Side-chain recognition between a minibinder and a Globodera B30.2/SPRY domain

The target was a B30.2/SPRY domain-containing protein from Globodera, and the starting design was a 65-residue minibinder. All structures and binding changes described here were predictions of a computational model, not experimental observations.

Target sequence: MPQEPHNRDCGSVLAERPVPKGKFGIFYYEVTILKEWGSGISIGLATKQMPLKHIVGWYEGTYAYGSSGILWGHAVEGSSHLDNGRPSICKFSEFGIGDVIGCGVNLATRQIIYTKNGQRLNTAQLFVDSATNLFPCVTLSDSGTNIEANFGPDFKFNIAADGI

Starting design: MITSLFDNAPKKVRISLEITEDDEGTILTITFTFEDDDGDTTTAEFRYRPIGDDIYELISAKISQ

This is the structural model for those sequences.
Amino acid sequence: MPQEPHNRDCGSVLAERPVPKGKFGIFYYEVTILKEWGSGISIGLATKQMPLKHIVGWYEGTYAYGSSGILWGHAVEGSSHLDNGRPSICKFSEFGIGDVIGCGVNLATRQIIYTKNGQRLNTAQLFVDSATNLFPCVTLSDSGTNIEANFGPDFKFNIAADGI
Amino acid sequence: MITSLFDNAPKKVRISLEITEDDEGTILTITFTFEDDDGDTTTAEFRYRPIGDDIYELISAKISQ
Repeated sequence: MPQEPHNRDCGSVLAERPVPKGKFGIFYYEVTILKEWGSGISIGLATKQMPLKHIVGWYEGTYAYGSSGILWGHAVEGSSHLDNGRPSICKFSEFGIGDVIGCGVNLATRQIIYTKNGQRLNTAQLFVDSATNLFPCVTLSDSGTNIEANFGPDFKFNIAADGI
Repeated sequence: MITSLFDNAPKKVRISLEITEDDEGTILTITFTFEDDDGDTTTAEFRYRPIGDDIYELISAKISQ
């Protein structure tokens, strides 16, 4: 059963270039899960100040799709702390080795986009804060975890066909 | 606070995490592998040691091709 990252056993990395502030198009990236040992991976968007040992989606102002299937977001619209004090929004399918997970932002609407294996999750009610600079961010757990981040132009999710 | 950043101008980057112990405690190793358009790879390895709550010290950084 997939689990969530634990602060002692995780590391987070942020991309240098933030989600653009423009009003048109889609910002989007994918992560392929190459190797992991069941501890968990979270894929999302973080503020620049997020510490290396914190968890994206659990840190204030950040958003993530966790390998447990839970969408996370702390101090953001739609989140609650009813999941043992954790800042959950809702739950979708779990993911693990061999899966391709997408994360993005519709720049006109600021809607969050998550995908699994080329299929868009229903996130119509989830938006990022337009006043905050957000960066692609992945939290990895367990020694030996390995992923590949893909910033395009070839994705498993067909952005053009989705009608965004 | 230390934030681990990677250059996302290359289209693909492989990222790995290793957690090890030495005589002084825990070492977190994050390795990035970038492939350019010519198929050449660059590897950047960053090793960190905890020195307090959410505070880490970068103890080595190595870049190779």

The binder lay against the target through backbone hydrogen bonds. Its first strand paired with the target around Leu14 and Glu16, while its second ran along target residues 143 to 151. Binder Phe6 rested against the target's Val13, Leu14, Ala15 and Phe151, and binder Leu17 against its Cys10, Leu140 and Ser141. The binder's N-terminus and later strands met the target loop spanning Lys48 to Lys53. Each variant was built on the best design so far, called the working design, and compared with it.

1. Phe6Met + Ile30Val was predicted to impair binding severely. Met6, in the first strand, kept neither the phenyl ring's contacts nor the backbone bonds to target Leu14 and Glu16. Val30, in the third strand, only grazed target Val13, which isoleucine had covered, and the binder shifted. Both replacements removed nonpolar bulk near Val13, so either could have loosened the fit. The starting design was retained.

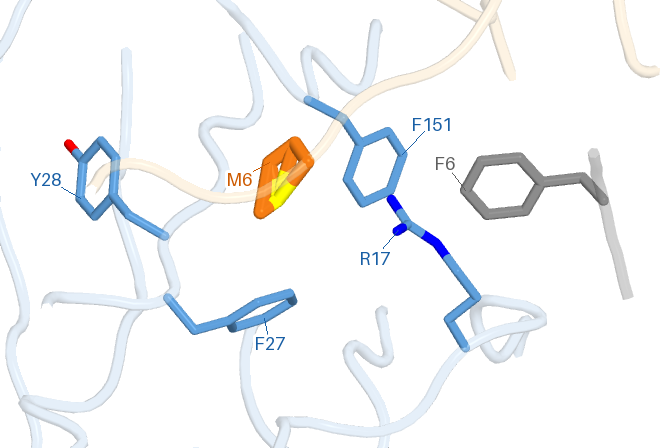
Phe6Met near target Arg17, Phe27, Tyr28 and Phe151, with the old binder laid onto the new pose, the old side chain gray, the new one orange and target residues blue. Only one of the repeated predictions is pictured each time, with dashes for its possible hydrogen bonds; the text follows the consensus of the predictions, so the two can differ.

2. Leu5Thr + Lys11Pro outperformed the starting design in silico. Thr5 still touched target Leu14. Pro11, in the loop before the second strand, kept the backbone bond to target Phe151 but gave up lysine's contacts with Gly152 and Pro153. Binder Asn8 gained a hydrogen bond to the backbone of target Glu16. Threonine favors strands and proline restricts loops, so the pair may have steadied this segment. It became the working design.

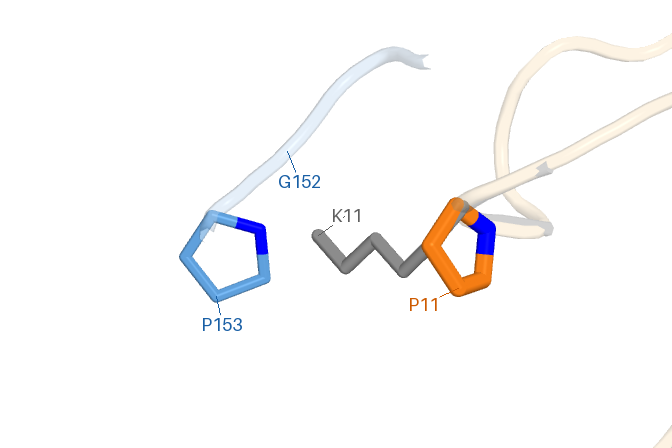
Lys11Pro beside target Gly152 and Pro153.

3. Ala9Met + Tyr48Phe scored far below the working design. Loop residue Met9 reached target Arg17 and Phe151, where alanine had only brushed Arg17, and Phe48 kept tyrosine's contact with target Leu52. However, the binder moved, and its N-terminus lost contact with target Pro51, Leu52 and Val13. The added bulk or the missing hydroxyl may have disturbed its seating, and the pair was discarded.

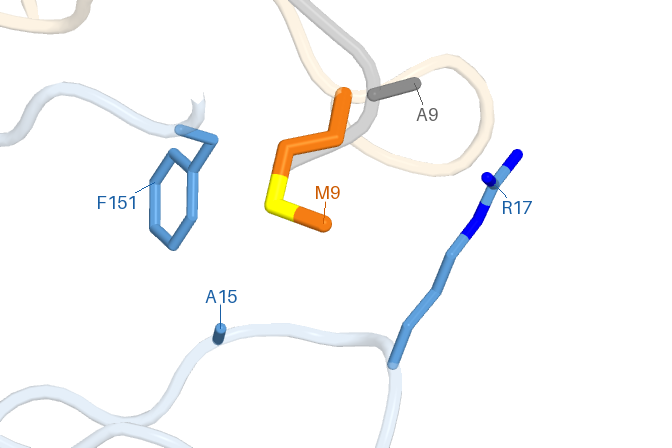
Ala9Met with target Ala15, Arg17 and Phe151.

4. With Phe6His + Ile19Val, predicted affinity decreased sharply. Val19, in the second strand, kept its backbone bond to target Ser143 but no longer reached Asp9. His6 made no lasting contact, and the binder's N-terminal hold weakened too. Histidine is aromatic but smaller and more polar than phenylalanine, which probably suited this nonpolar patch poorly. Neither replacement was kept.

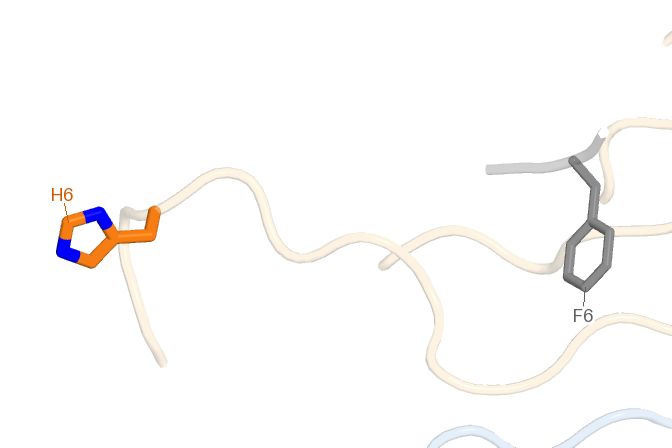
Phe6His, with the old binder laid onto the new pose and no target residue near enough to be drawn.

5. Met1Gln + Ser4Ala was predicted to improve binding. Gln1 lay against target Pro51 as methionine had, and Ala4 preserved serine's contact with target Val13 and backbone pairing with Leu14. The unchanged contacts did not explain the gain, although a methyl group may suit the neighboring valine better than a hydroxyl does. Both replacements entered the working design.

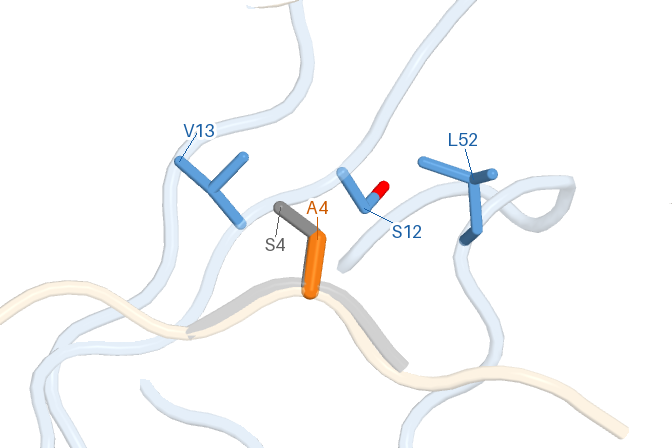
Ser4Ala among target Ser12, Val13 and Leu52.

6. Thr5Leu + Val13Ile underperformed in silico. Binder Ile13, in the second strand, kept its backbone bond to target Ala149 and added contact with Phe151. Leu5 still met target Leu14, but the bond from binder Asn8 to target Glu16 disappeared. That bond had arrived with Thr5 and now left with it, suggesting that threonine supported the nearby loop. The working design stood.

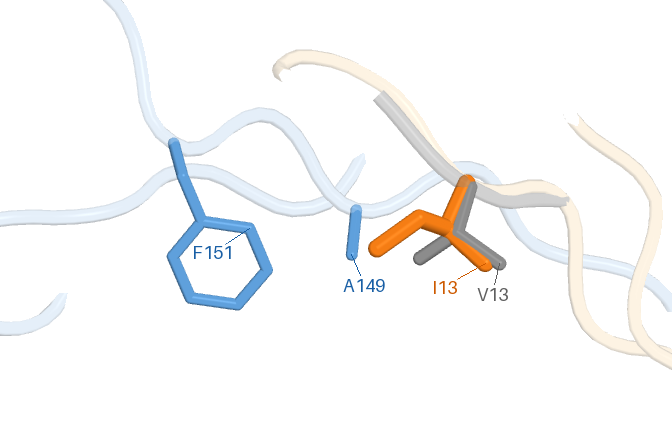
Binder Val13Ile beside target Ala149 and Phe151.

7. Predicted binding was reduced by Leu17Arg + Glu18Ala. Arg17 of the binder preserved the strand pairing and formed hydrogen bonds to the backbone of target Asp9, Leu140, Ser141 and Asp142, but lost leucine's contact with Cys10. Ala18 gave up glutamate's hydrogen bond to target Ser143, and contacts elsewhere rearranged. The new bonds perhaps failed to repay the cost of taking a charged group out of water. The variant was set aside.

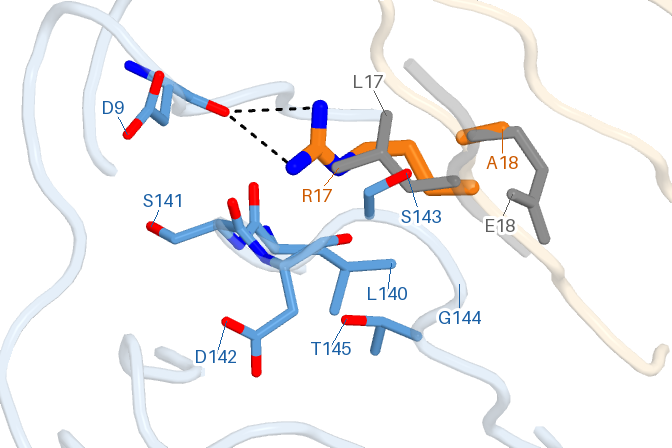
Leu17Arg + Glu18Ala with target Asp9 and Leu140 through Thr145.

8. Thr3Ile + Leu17Met + Pro50Lys scored below the working design. Ile3 touched target Leu14, Gln49 and Met50 but lacked threonine's hydrogen bond to the Met50 backbone. Met17 kept leucine's contacts and added target Asp142, while binder position 50 stayed off the interface. The lost bond, methionine's flexibility or a change in the binder's fold could each have contributed. None of the replacements was adopted.

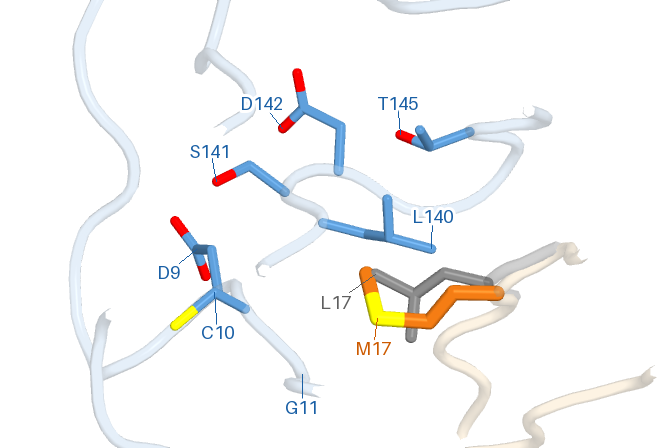
Leu17Met near target Asp9, Cys10, Gly11, Leu140, Ser141, Asp142 and Thr145.

9. Predicted affinity decreased with Thr3Arg + Asp37Lys + Ala44Val. Arg3 bonded to the backbone of target Lys48, abandoning threonine's contacts with Leu14 and Met50. Binder positions 37 and 44 had no stable target partner before or after. Binder Asp7 gained a salt bridge to target Arg17, while binder Leu17 left target Cys10. A long, charged side chain may have fitted position 3 poorly, and the working design was unchanged.

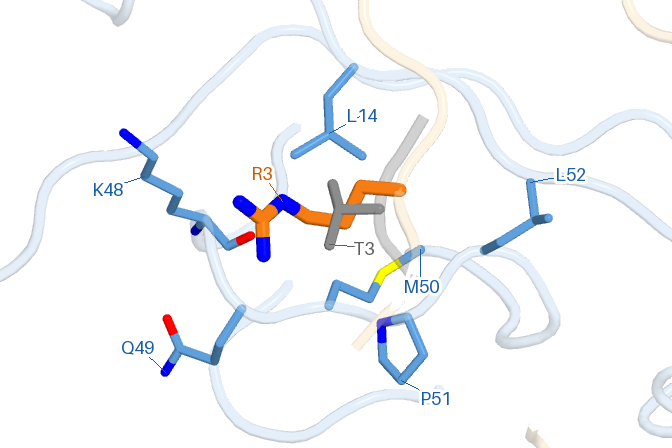
Thr3Arg with target Leu14 and Lys48 through Leu52.

10. Phe6Arg + Ala9Asp + Ser16His was predicted to impair binding greatly. Asp9 of the binder formed a salt bridge with target Arg17, and His16 traded serine's contact with target Asn146 for Gly144 and Thr145. Arg6, however, lost the packing and pairing of phenylalanine, and binder residues 1 to 3 lost their ties to target Met50 through Leu52. The recurring detachment at position 6 implicated the missing phenyl ring. The variant was dropped.

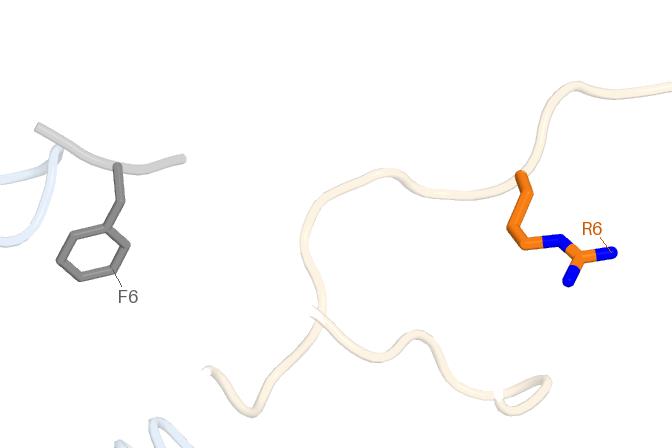
Phe6Arg, with the old binder laid onto the new pose and no target residue within drawing range.

11. Leu17Thr + Ile30Val scored far below the working design and was rejected. The model could not place the binder reliably, so no new contacts could be assigned. Both replacements shortened nonpolar side chains, one formerly against target Cys10, Leu140 and Ser141 and the other against Val13, and may have left the interface underfilled.

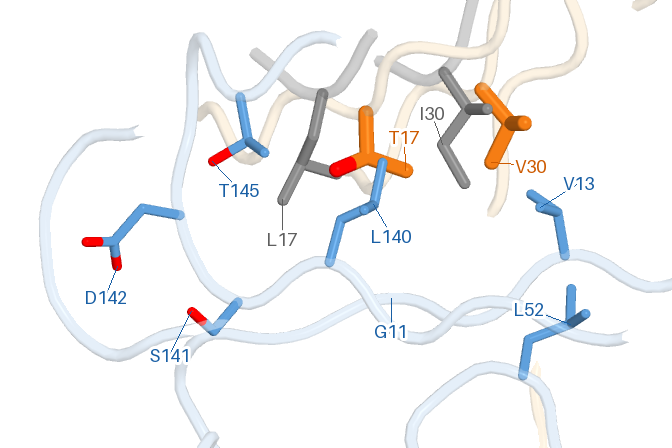
Leu17Thr + Ile30Val with target Gly11, Val13, Leu52, Leu140, Ser141, Asp142 and Thr145.

12. Predicted binding was improved by Ala9Ser + Leu28Lys + Gln65Asn. In the third strand, Lys28 exchanged leucine's contact with target Leu52 for a salt bridge to target Asp9. Binder Ile30 moved from target Val13 to Leu52 and Lys53, and binder Ile15 gained a backbone bond to target Asn146, though a few other contacts lapsed. Ser9 still only skimmed target Arg17, and Asn65 remained off the interface. The salt bridge was the likeliest source of the gain, but it was not tested alone. This became the working design.

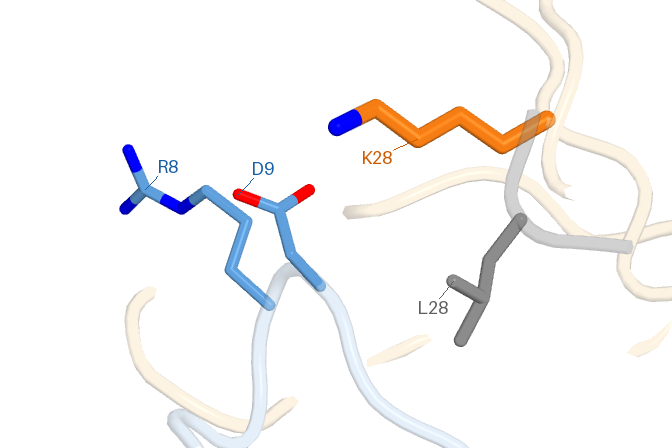
Leu28Lys beside target Arg8 and Asp9, with the old binder laid onto the new pose.

13. With Thr3Ile + Phe46Tyr, predicted binding was essentially unchanged. Ile3 touched target Gln49 in place of Leu14 and Met50, and Tyr46, in the fourth strand, kept phenylalanine's contact with target Leu52. Threonine's hydrogen bond thus seemed dispensable here, which shifted suspicion in variant 8 toward Leu17Met or Pro50Lys. The working design was retained.

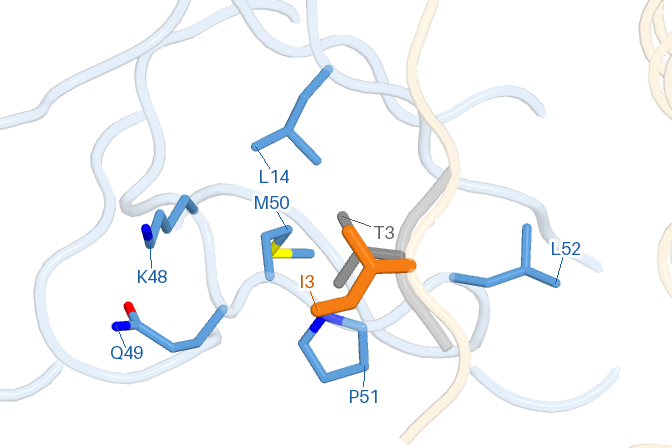
Thr3Ile near target Leu14 and Lys48 through Leu52.

14. Arg14Ile + Leu17Ser underperformed by a wide margin in silico. Ile14, in the second strand, still touched target Glu148 but lost arginine's salt bridge to it and contact with Leu34. Ser17 kept the strand pairing and bonded to the backbone of target Asp142, yet no longer touched Ser141. Losing a charge pair and leucine's bulk together plausibly explained the decline. Neither replacement was carried forward.

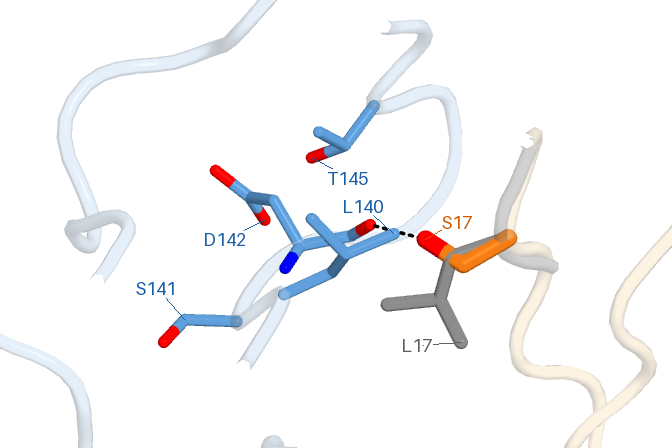
Leu17Ser with target Leu140, Ser141, Asp142 and Thr145.

15. Thr3Ile + Glu24Lys scored about level with the working design, which stayed in place. Ile3 again traded target Leu14 and Met50 for Gln49, and binder Thr5 gained a hydrogen bond to target Glu16. Loop position 24 had no lasting target contact with either charge. Position 3 appeared to accept either of these β-branched side chains.

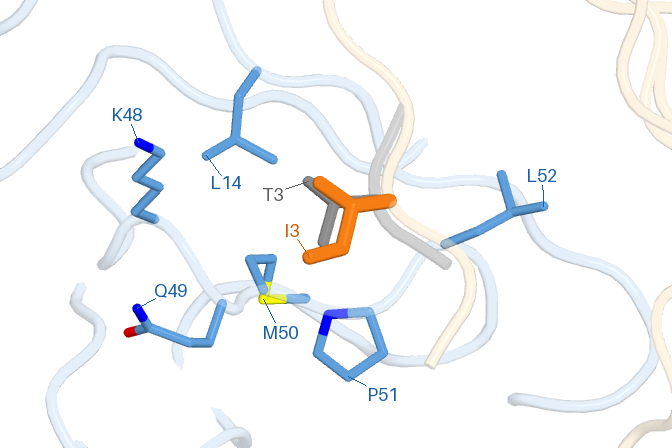
Thr3Ile alongside target Leu14 and the loop from Lys48 to Leu52.

16. Predicted affinity decreased steeply with Pro11Arg + Leu17His + Ile19Thr, and the binder's position became uncertain. The replacements removed the proline that paired with target Phe151 and put polar groups where aliphatic side chains had met target Leu140, Ser141 and Asp9. Both ends of the second strand may have been unsettled, though the effects could not be separated. The variant was discarded.

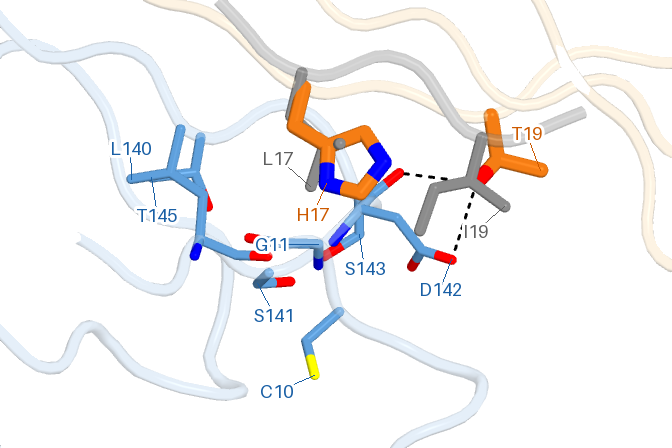
Leu17His + Ile19Thr with target Cys10, Gly11, Leu140 through Ser143, and Thr145.

17. Ser9Ala + Ile15Arg + Tyr56Arg was predicted to impair binding severely, and no dependable binding arrangement emerged. Alanine had been tolerated at position 9 earlier, making the arginines the stronger suspects. Arg15 put a charge where isoleucine had rested against target Ile147, and Arg56 replaced a ring lying against target Lys53 with a potentially repulsive positive charge. None was kept.

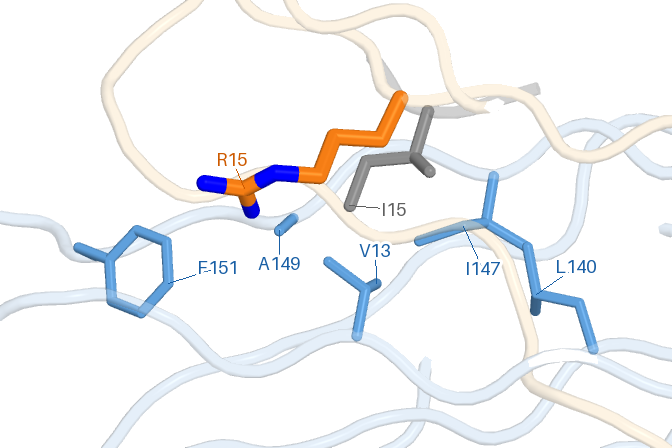
Ile15Arg among target Val13, Leu140, Ile147, Ala149 and Phe151, with the variant laid onto the earlier design's pose.

18. Pro10Tyr + Phe32Ile scored below the working design. Tyr10, like the loop proline, hardly reached target Phe151. In the third strand, Phe32 had spanned target Gly11, Ser12, Val13 and Leu52, whereas Ile32 only grazed Val13. Other contacts were both gained and lost, but the missing broad ring probably mattered more. The working design stood.

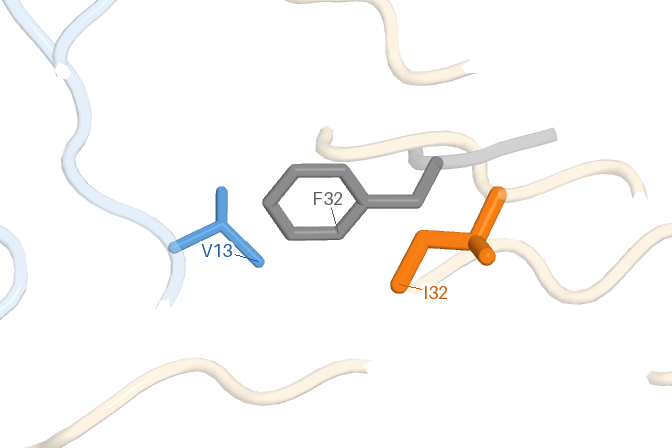
Phe32Ile beside target Val13, with the old binder laid onto the new pose.

The best design overall was variant 12, carrying Met1Gln + Ser4Ala + Leu5Thr + Ala9Ser + Lys11Pro + Leu28Lys + Gln65Asn. It scored far above the starting design, and its interface was predicted with confidence.

Final design: QITATFDNSPPKVRISLEITEDDEGTIKTITFTFEDDDGDTTTAEFRYRPIGDDIYELISAKISN

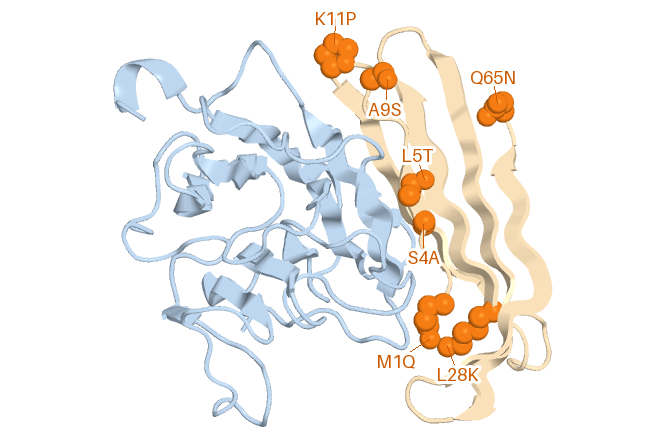
The final complex, with the target pale blue, the binder pale orange and side chains that differ from the start as orange spheres.

The predictions favored a binder that paired its backbone with the target around Leu14 and along residues 143 to 151, supported by well-fitted nonpolar side chains. On the binder, these were Phe6 against target Val13, Ala15 and Phe151, Ile15 against Ile147, Leu17 against Leu140 and Ser141, and Ile30 and Phe32 near Leu52. Positive side chains were favored opposite target acids, with binder Arg14 facing Glu148 and Lys28 facing Asp9. Binder Ala4, Thr5 and Pro11 accompanied predicted gains, and position 3 accepted threonine or isoleucine. Because replacements came in groups, these individual preferences remained inferences. The predictions argued against replacing Phe6 or Leu17, shrinking positions 30 and 32, or placing a charge at position 15, and new contacts elsewhere did not make up for such changes.